How do you get a grip on a patch of protein where aromatic rings lie right beside charged side chains? Rings offer broad surfaces to cover, but any polar group buried along the way gives up its water and needs a new partner. That was the problem posed by a largely helical site on our target, a Sel1 repeat family protein from Sedimenticola.

Here is the target: MKPNRKLFLAAALAALISTPLHADLEAGLEAYAKGDHAEAYRQYKQAAEAGDVDAFGKLAGMYLYGVGTEKDYSKSYIWFGMAQHGGDKYAEKFKLAASSAMTLDKVKKAEEILAGYIKRLEE

And here is the starting binder, a nanobody: EVQLVESGGGLVQAGGFLRLSCELRGSISSLKYMAWFRQAPGKEREFVAGMNSNGNSVEFVKGRFTISRDNAKSTVYLQMSSLKPEDTAIYFCARPNFDFGYPPPEDFPYWGRGTQVTVSS

Modelled complex:
């Protein structure tokens, strides 16, 4: 038995305060588990665009691998950058992996978009 | 019960090549997403390559390491070429509970014991 009472209490409190925010992420996880990757993509995208930090890396991964959507290294770069900003310690290496498949101009454009998103989050 | 069994490591001179294998055994025989990690002495374990069930892959050691799979044998491979002393590490295969990898390590409940790769100068 793991004594996760601190994590349990924190998760319960977060659920009481932020339940609508995490609903799309949970729906995406369920769709993914059932193999409905197109639905998982739609739900992760909604969660990420609503600012659910836990959805950023999942959406980025769907673009990186082309799961539930067409492969898109630029969008993968941007959403891994958002995940990195949100504290995901693995996001930087996957962001760099996406960039290695992009032209320099595409990387520059993606960096400008990412910077804009980060600025909006900080306001 | 799930087992990941790595093989194919060893001592090799710089510029050489190795092919690592990882066989999935036990109650789960579907590969789905599979990944290779490595850990050099004194360093954190780091992602090397991964491949989802559709065959789409990400390889961090561009141009030198290639991941592939054989679903009929429940085996994933890491073809390593142009090896350098900096590639010296224990190489692990891993499989998450979910079907695709964007993996923090806590999402990988299944790990092999690892296979040592040593590249001499």
């Amino acid at each position: 038995m793991k004594p996760n009472r601190k994590l349990f209490l924190a998760a319960a409190l977060a659920a009481l305060i932020s339940t609508p925010l995490h609903a799309d992420l949970e729906a995406g996880l369920e769709a993914y588990a059932k193999g409905d990757h197109a639905e998982a993509y739609r739900q992760y995208k909604q969660a990420a665009e609503a600012g659910d930090v836990d959805a950023f890396g999942k959406l980025a991964g769907m673009y990186l691998y082309g799961v539930g959507t067409e492969k898109d290294y630029s969008k993968s770069y941007i959403w891994f950058g958002m995940a990195q900003h949100g504290g995901d310690k693995y996001a930087e290496k996957f962001k760099l992996a996406a960039s290695s498949a992009m032209t320099l101009d595409k990387v520059k454009k993606a960096e400008e978009i990412l910077a804009g998103y980060i600025k909006r989050l900080e306001e | 019960e799930v087992q990941l069994v790595e093989s194919g490591g060893g001592l090799v001179q710089a510029g050489g090549f190795l092919r690592l294998s990882c066989e999935l055994r036990g109650s789960i025989s579907s590969l789905k997403y599979m990944a290779w990690f490595r850990q050099a002495p004194g360093k954190e374990r780091e992602f090397v390559a991964g491949m989802n069930s559709n065959g789409n892959s990400v390889e961090f050691v561009k141009g030198r390491f290639t991941i592939s799979r054989d679903n009929a044998k429940s085996t994933v491979y890491l073809q390593m070429s142009s090896l350098k002393p900096e590639d010296t590490a224990i190489y692990f295969c891993a499989r998450p509970n979910f079907d695709f990898g964007y993996p923090p390590p806590e999402d990988f409940p299944y790990w092999g014991r690892g296979t040592q790769v040593t590249v001499s100068s």

I'll number residues sequentially along each chain, without an antibody numbering scheme. All the structures and outcomes were predicted by computer rather than measured, and real binding may differ.

At the outset, the binder's CDR1 and CDR2 loops met target Y65, its framework lay against target K93, F94 and A97, and CDR3 stretched from target Y32 to Y90. Each candidate was built on the best design so far and compared with it.

## Candidate 1: Y33K

The predicted effect of Y33K on binding was negative. In CDR1, Y33 had rested against target Y65 and hydrogen-bonded to it. With lysine there, the binder could not be placed reliably. A flexible, charged chain was presumably a poor substitute for a ring lying against another ring.

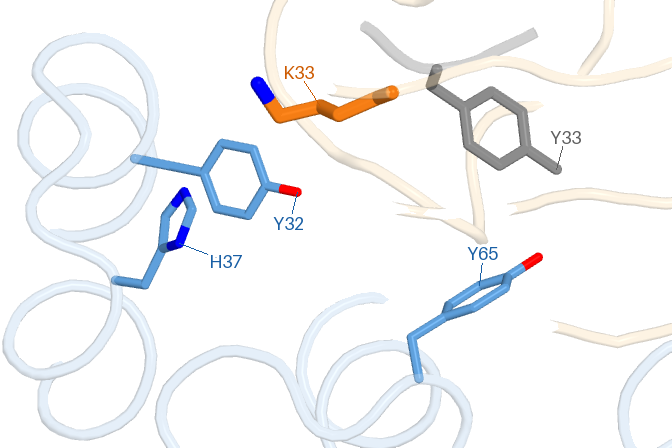
Y33K near target Y32, H37 and Y65, with the old side chain in gray, the new one in orange and target residues in blue. Here and below, any dashes link polar atoms that lie close in one sampled model; a bond that most other predictions lack is treated as absent in the text.

## Candidate 2: Y33K+V58I

The Y33K+V58I variant was predicted to bind the target worse. V58, in CDR2, had touched target L64 and Y65, and isoleucine kept its hydrophobic character while adding a carbon. No dependable complex emerged. So V58I did not rescue the lysine, although its own effect remained unknown.

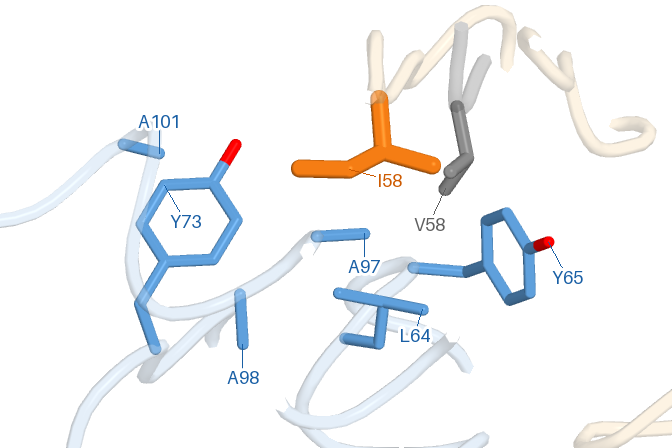
V58I beside target L64, Y65 and A97.

## Candidate 3: Y33W+V58F

As for Y33W+V58F, the binder ended up with weaker predicted binding. Both positions had leaned on target Y65, both became bulkier, and the binding arrangement became uncertain. Crowding around that tyrosine is plausible, but I can't assign it to either mutation.

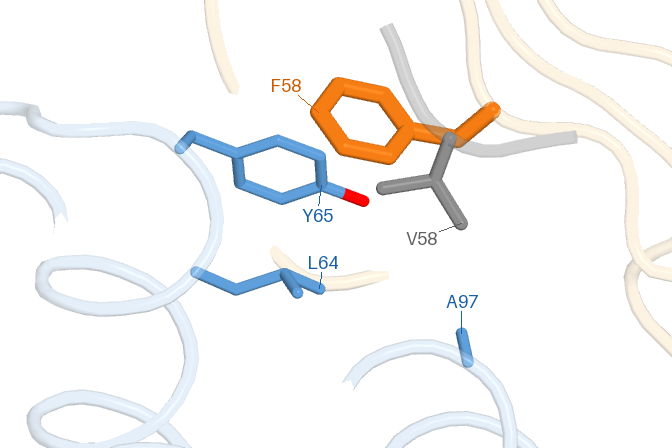
V58F with target L64, Y65 and A97.

## Candidate 4: F100K

With F100K, the modelled binder held the target less firmly. In CDR3, F100 had nestled against target Y32 and M62, with a hydrogen bond from its backbone to that tyrosine. The variant had no trustworthy placement. A charge may have been costly next to those largely nonpolar side chains.

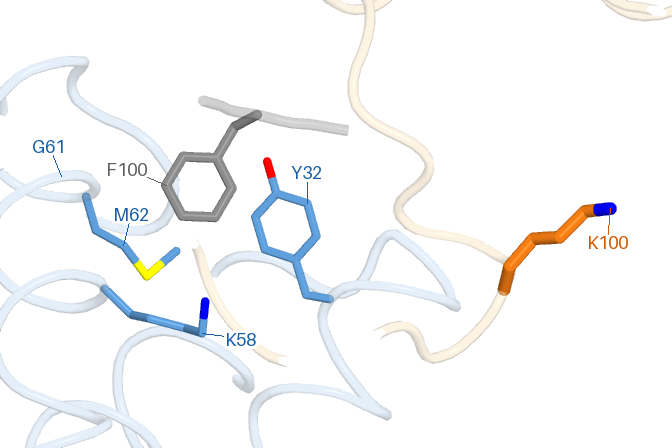
F100K, overlaid on the earlier design's pose, near target Y32, K58 and M62.

## Candidate 5: Y33H+F100Y

Next, Y33H+F100Y: computed binding went down. The ring facing target Y65 became smaller and more polar, while the one facing target Y32 and M62 gained a hydroxyl. Keeping both aromatic was apparently not enough, though the complex was too uncertain to show why.

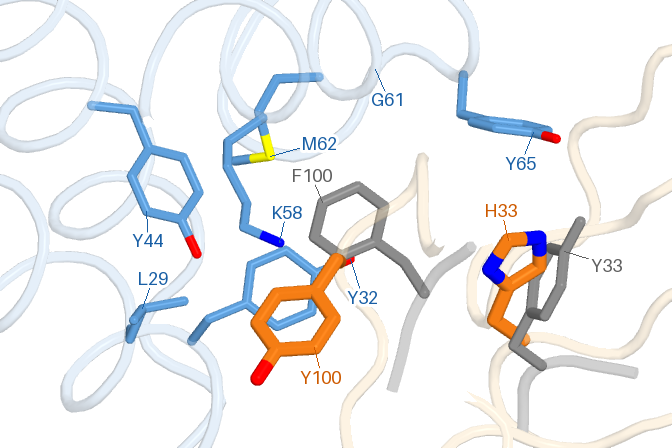
Y33H+F100Y among target Y32, M62 and Y65.

## Candidate 6: Y33I+F100Y

The binder was altered by Y33I+F100Y, and its predicted grip loosened. Isoleucine could offer target Y65 a greasy surface, but neither a flat ring nor a side-chain hydrogen bond. That may have mattered, but no clear binding mode appeared, and F100Y could have contributed too.

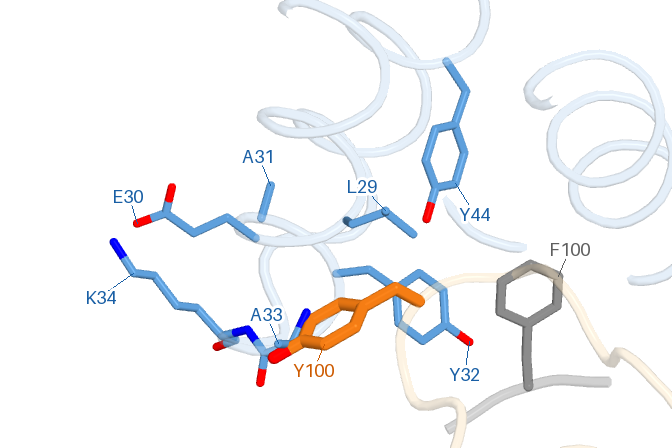
F100Y, superimposed on the earlier design's pose, near target L29, Y32 and Y44.

## Candidate 7: F100Y+Y102W

The computed effect of F100Y+Y102W on binding was negative. Y102, in CDR3, had sat among target G57, F80, Y90 and F94, hydrogen-bonding to target D88 and the backbone of A91. Tryptophan is larger and lacks the hydroxyl, so it may have fitted this pocket poorly. With two mutations and no reliable structure, that stayed a guess.

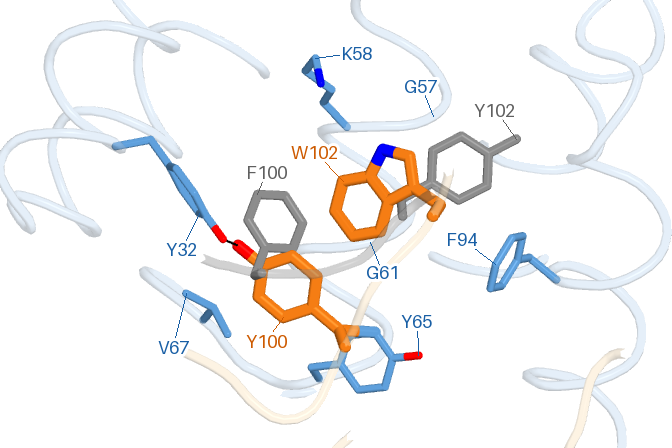
F100Y+Y102W with target Y32, G57, Y65 and F94.

## Candidate 8: D99S+Y102T

The D99S+Y102T variant was expected to bind worse, and its position on the target was unresolved. Serine shortened a CDR3 side chain that had touched target Y32. Threonine kept a hydroxyl at binder position 102, but probably lacked the reach to fill the pocket and meet target D88. The starting design remained the best so far.

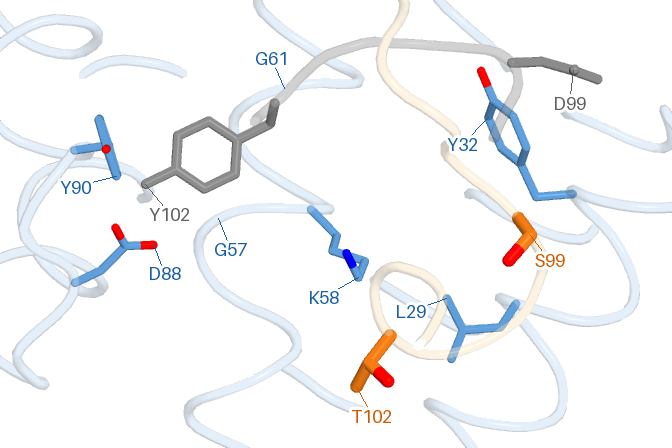
D99S+Y102T, laid onto the earlier design's pose, near target Y32, D88 and Y90.

## Candidate 9: G101S+P104K

With G101S+P104K, both in CDR3, the binder ended up binding better in the prediction. G101 had made a backbone hydrogen bond to target Y65. Serine instead fitted against target Y32, G61 and M62, bonding through its backbone to Y32 and also to the backbone of target K58. K104 kept proline's contact with target Y90 and added a salt bridge to target D88.

Elsewhere, binder E106 gained a hydrogen bond to target Y90, and binder Y102 stopped packing against target A91. Either mutation's new polar partners could explain the gain, and both mutations were carried forward.

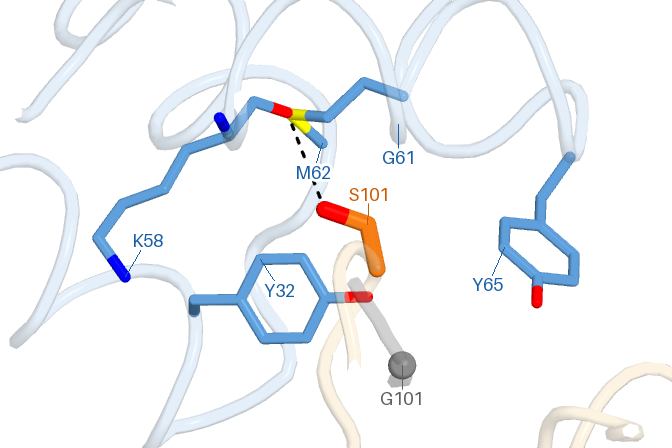
G101S among target Y32, K58, G61, M62 and Y65.

## Candidate 10: D99E+F100Y

With D99E+F100Y, the binder was predicted to hold the target about as firmly. By now, binder D99 and F100 only grazed the target. The longer E99 settled against target Y32, and the backbone of Y100 bonded to the same residue, but binder E106 lost its bond to target Y90. Perhaps these changes cancelled out. Neither mutation was kept.

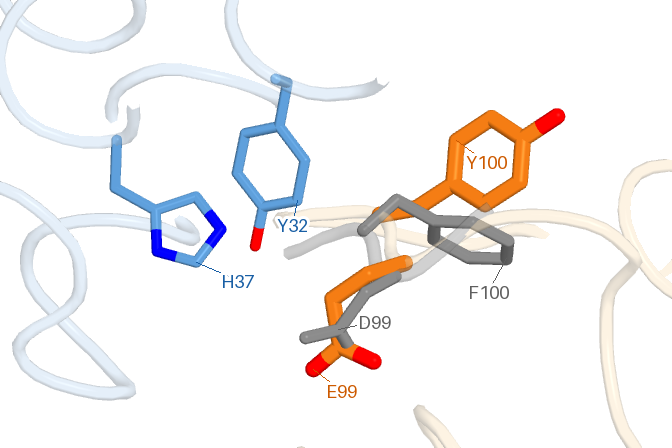
D99E+F100Y beside target Y32 and H37.

## Candidate 11: Y102K

Now Y102K: predicted binding fell steeply, leaving no credible placement. The tyrosine had supplied both a ring against target F80 and F94 and a hydrogen bond to target D88. You might imagine lysine pairing with that aspartate, but it probably could not replace the ring in such aromatic surroundings.

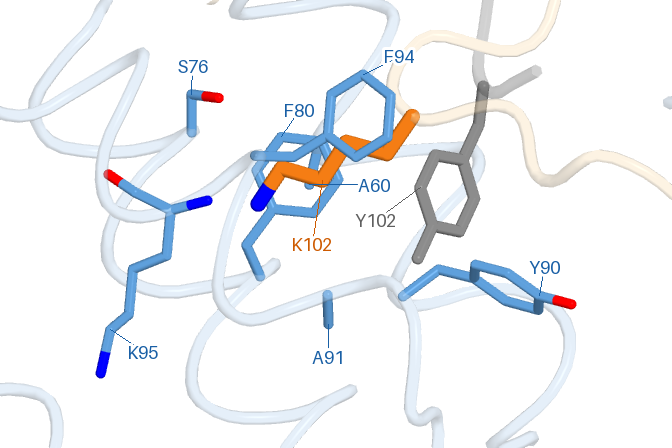
Y102K, overlaid on the earlier design's pose, near target F80, Y90 and F94.

## Candidate 12: N52K+N54S

The binder was altered by N52K+N54S, and its computed grip loosened greatly. In CDR2, N52 had merely brushed target Y65 and V67, and N54 target H37. Such light contacts don't explain so large a loss, and the variant gave no dependable structure to inspect.

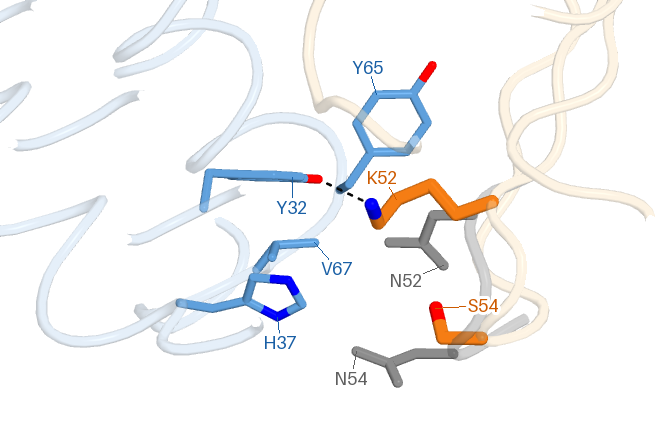
N52K+N54S near target H37, Y65 and V67.

## Candidate 13: Y102F

The predicted effect of Y102F on binding was strongly negative. Only the hydroxyl was removed, yet the binder no longer had a well-defined place on the target. The tyrosine had hydrogen-bonded to target D88 and the backbone of A91, so I infer that this pocket needed a polar tip as well as a ring.

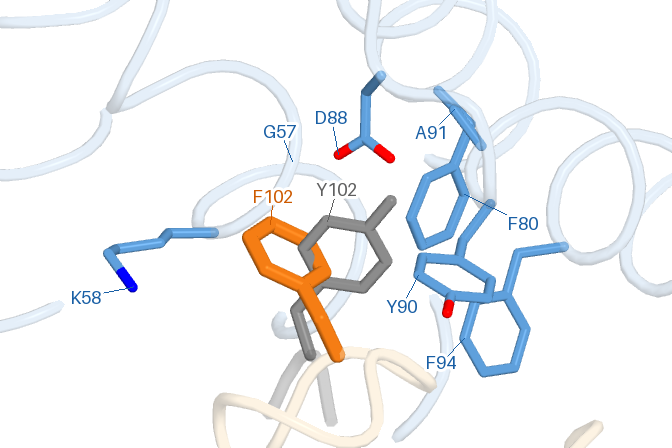
Y102F among target F80, D88, A91 and F94.

## Candidate 14: Y102D+P105R

The Y102D+P105R variant bound far worse, according to the prediction, and its geometry was uncertain. Aspartate removed the ring and may have been repelled by target D88. Arginine replaced a CDR3 proline that had rested on target Y90. The change at 102 could well have sufficed, so this told us little about P105R.

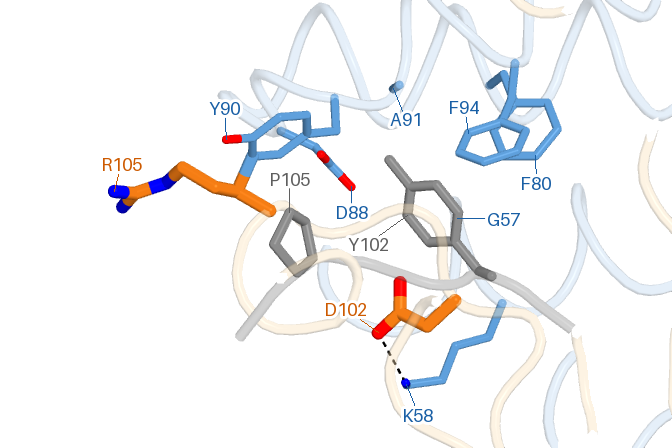
Y102D+P105R with target F80, D88, Y90 and F94.

## Candidate 15: S101P

As for S101P, the modelled binder ended up binding about as well as before. Proline lay against target Y32, K58 and M62 without serine's hydrogen bonds, and binder E106 lost its bond to target Y90. Nonpolar contact or a stiffer loop may have compensated. Serine stayed in the best design so far.

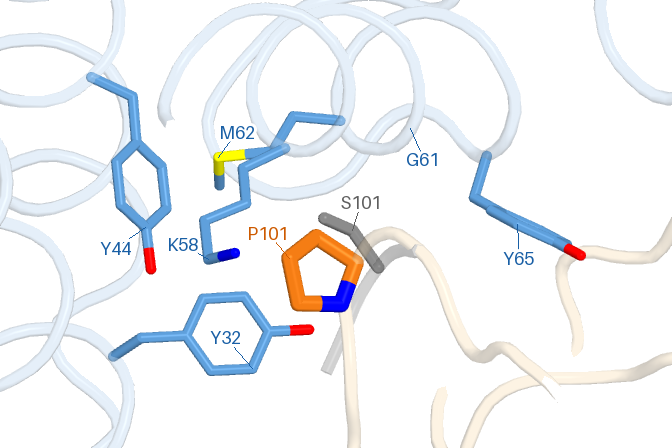
S101P near target Y32, K58 and M62.

## Candidate 16: F100L

With F100L, the binder was expected to hold the target more firmly. Phenylalanine had only skimmed target Y32, whereas leucine's backbone hydrogen-bonded to it. Binder E106 lost its bond to target Y90. Candidate 10 had made that same exchange without benefit, so the contacts don't fully explain the gain. Perhaps a smaller nonpolar side chain suited the loop. F100L was carried forward.

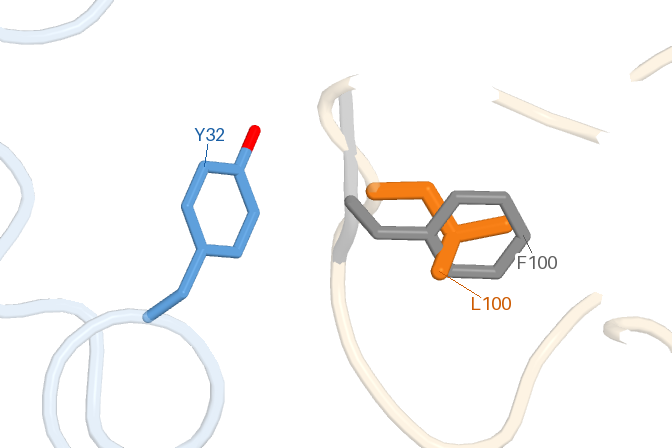
F100L beside target Y32.

## Candidate 17: P103G+P109A

On to P103G+P109A: computed binding went up. In CDR3, P103 had pressed against target F94, which glycine scarcely reached, and position 109 had no lasting target contact before or after.

The gains appeared in CDR2, where N52 now lay against target Y65 and N54 hydrogen-bonded to the backbones of target Y65 and G66. Meanwhile, target Y32 lost its bond to binder L100 and its packing with S101, and binder Y102 stopped packing against target D88. Removing the prolines may have let the binder reseat itself, though neither mutation was tested alone. Both were kept.

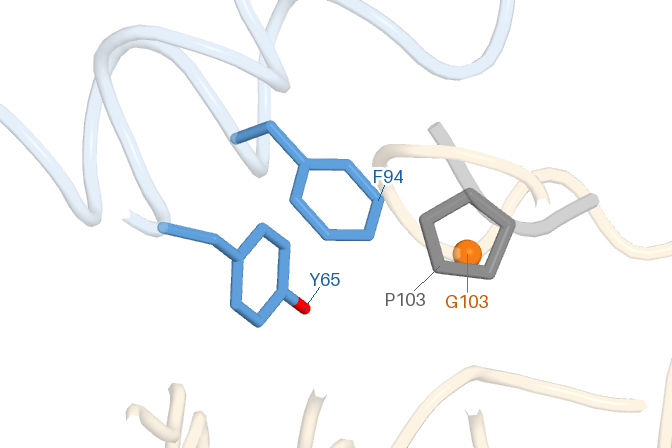
P103G with target Y65 and F94.

## Candidate 18: N56D

The binder was altered by N56D, and its predicted grip weakened. In CDR2, aspartate still touched target Y65 but lost asparagine's hydrogen bond to that residue's backbone. The new contacts of binder N52 and N54 went too, although binder L100 regained its bond to target Y32. An amide can donate a hydrogen bond to a backbone carbonyl and a carboxylate cannot, which probably unsettled the loop. The mutation was dropped.

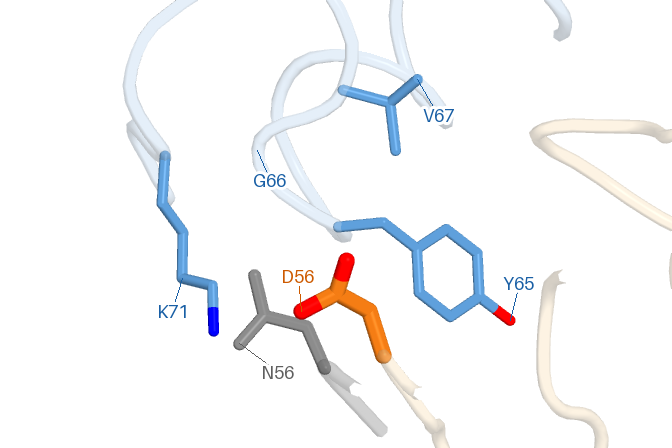
N56D near target Y65, G66, V67 and K71.

## The design and its lessons

The best design overall was the one from candidate 17, carrying F100L+G101S+P103G+P104K+P109A. It was predicted to bind far better than the start, with a confidently modelled interface.

Here is its sequence: EVQLVESGGGLVQAGGFLRLSCELRGSISSLKYMAWFRQAPGKEREFVAGMNSNGNSVEFVKGRFTISRDNAKSTVYLQMSSLKPEDTAIYFCARPNFDLSYGKPEDFAYWGRGTQVTVSS

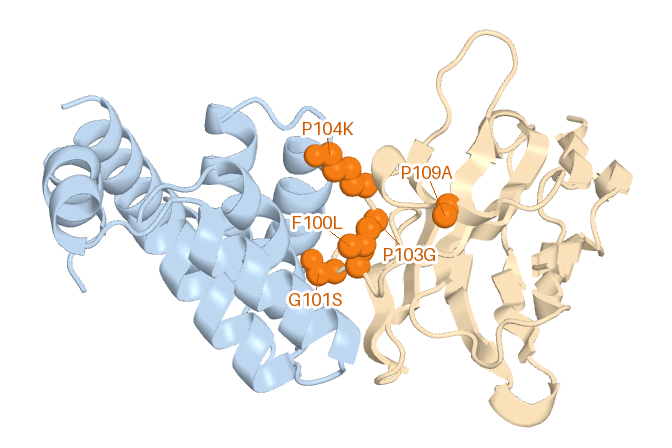
The whole final complex, with the target in pale blue, the binder in pale orange and side chains that differ from the start as orange spheres.

So what did this target want? Most clearly, the predictions favored tyrosine at binder position 102, with its ring among target G57, F80, Y90 and F94 and a hydrogen bond to target D88. Around target Y65, they favored binder Y33, a compact V58, and neutral asparagines at 52, 54 and 56, the latter two bonding to the target's backbone. Binder F47 and F60 covered target F94, and binder E46 paired with target K93, though these framework positions were never varied.

The rest of CDR3 had more latitude. The predictions favored leucine at 100, accepted serine or proline at 101, and preferred glycine at 103 together with alanine at 109. Binder K104, P105 and E106 ended up against target Y90. The salt bridge from binder K104 did not persist, so I wouldn't treat it as a requirement.

The predictions argued against lysine at binder positions 33 and 100, aspartate at 56, N52K together with N54S, and enlarging 33 and 58 at once. Above all, they argued against replacing binder Y102, even with a residue as similar as phenylalanine.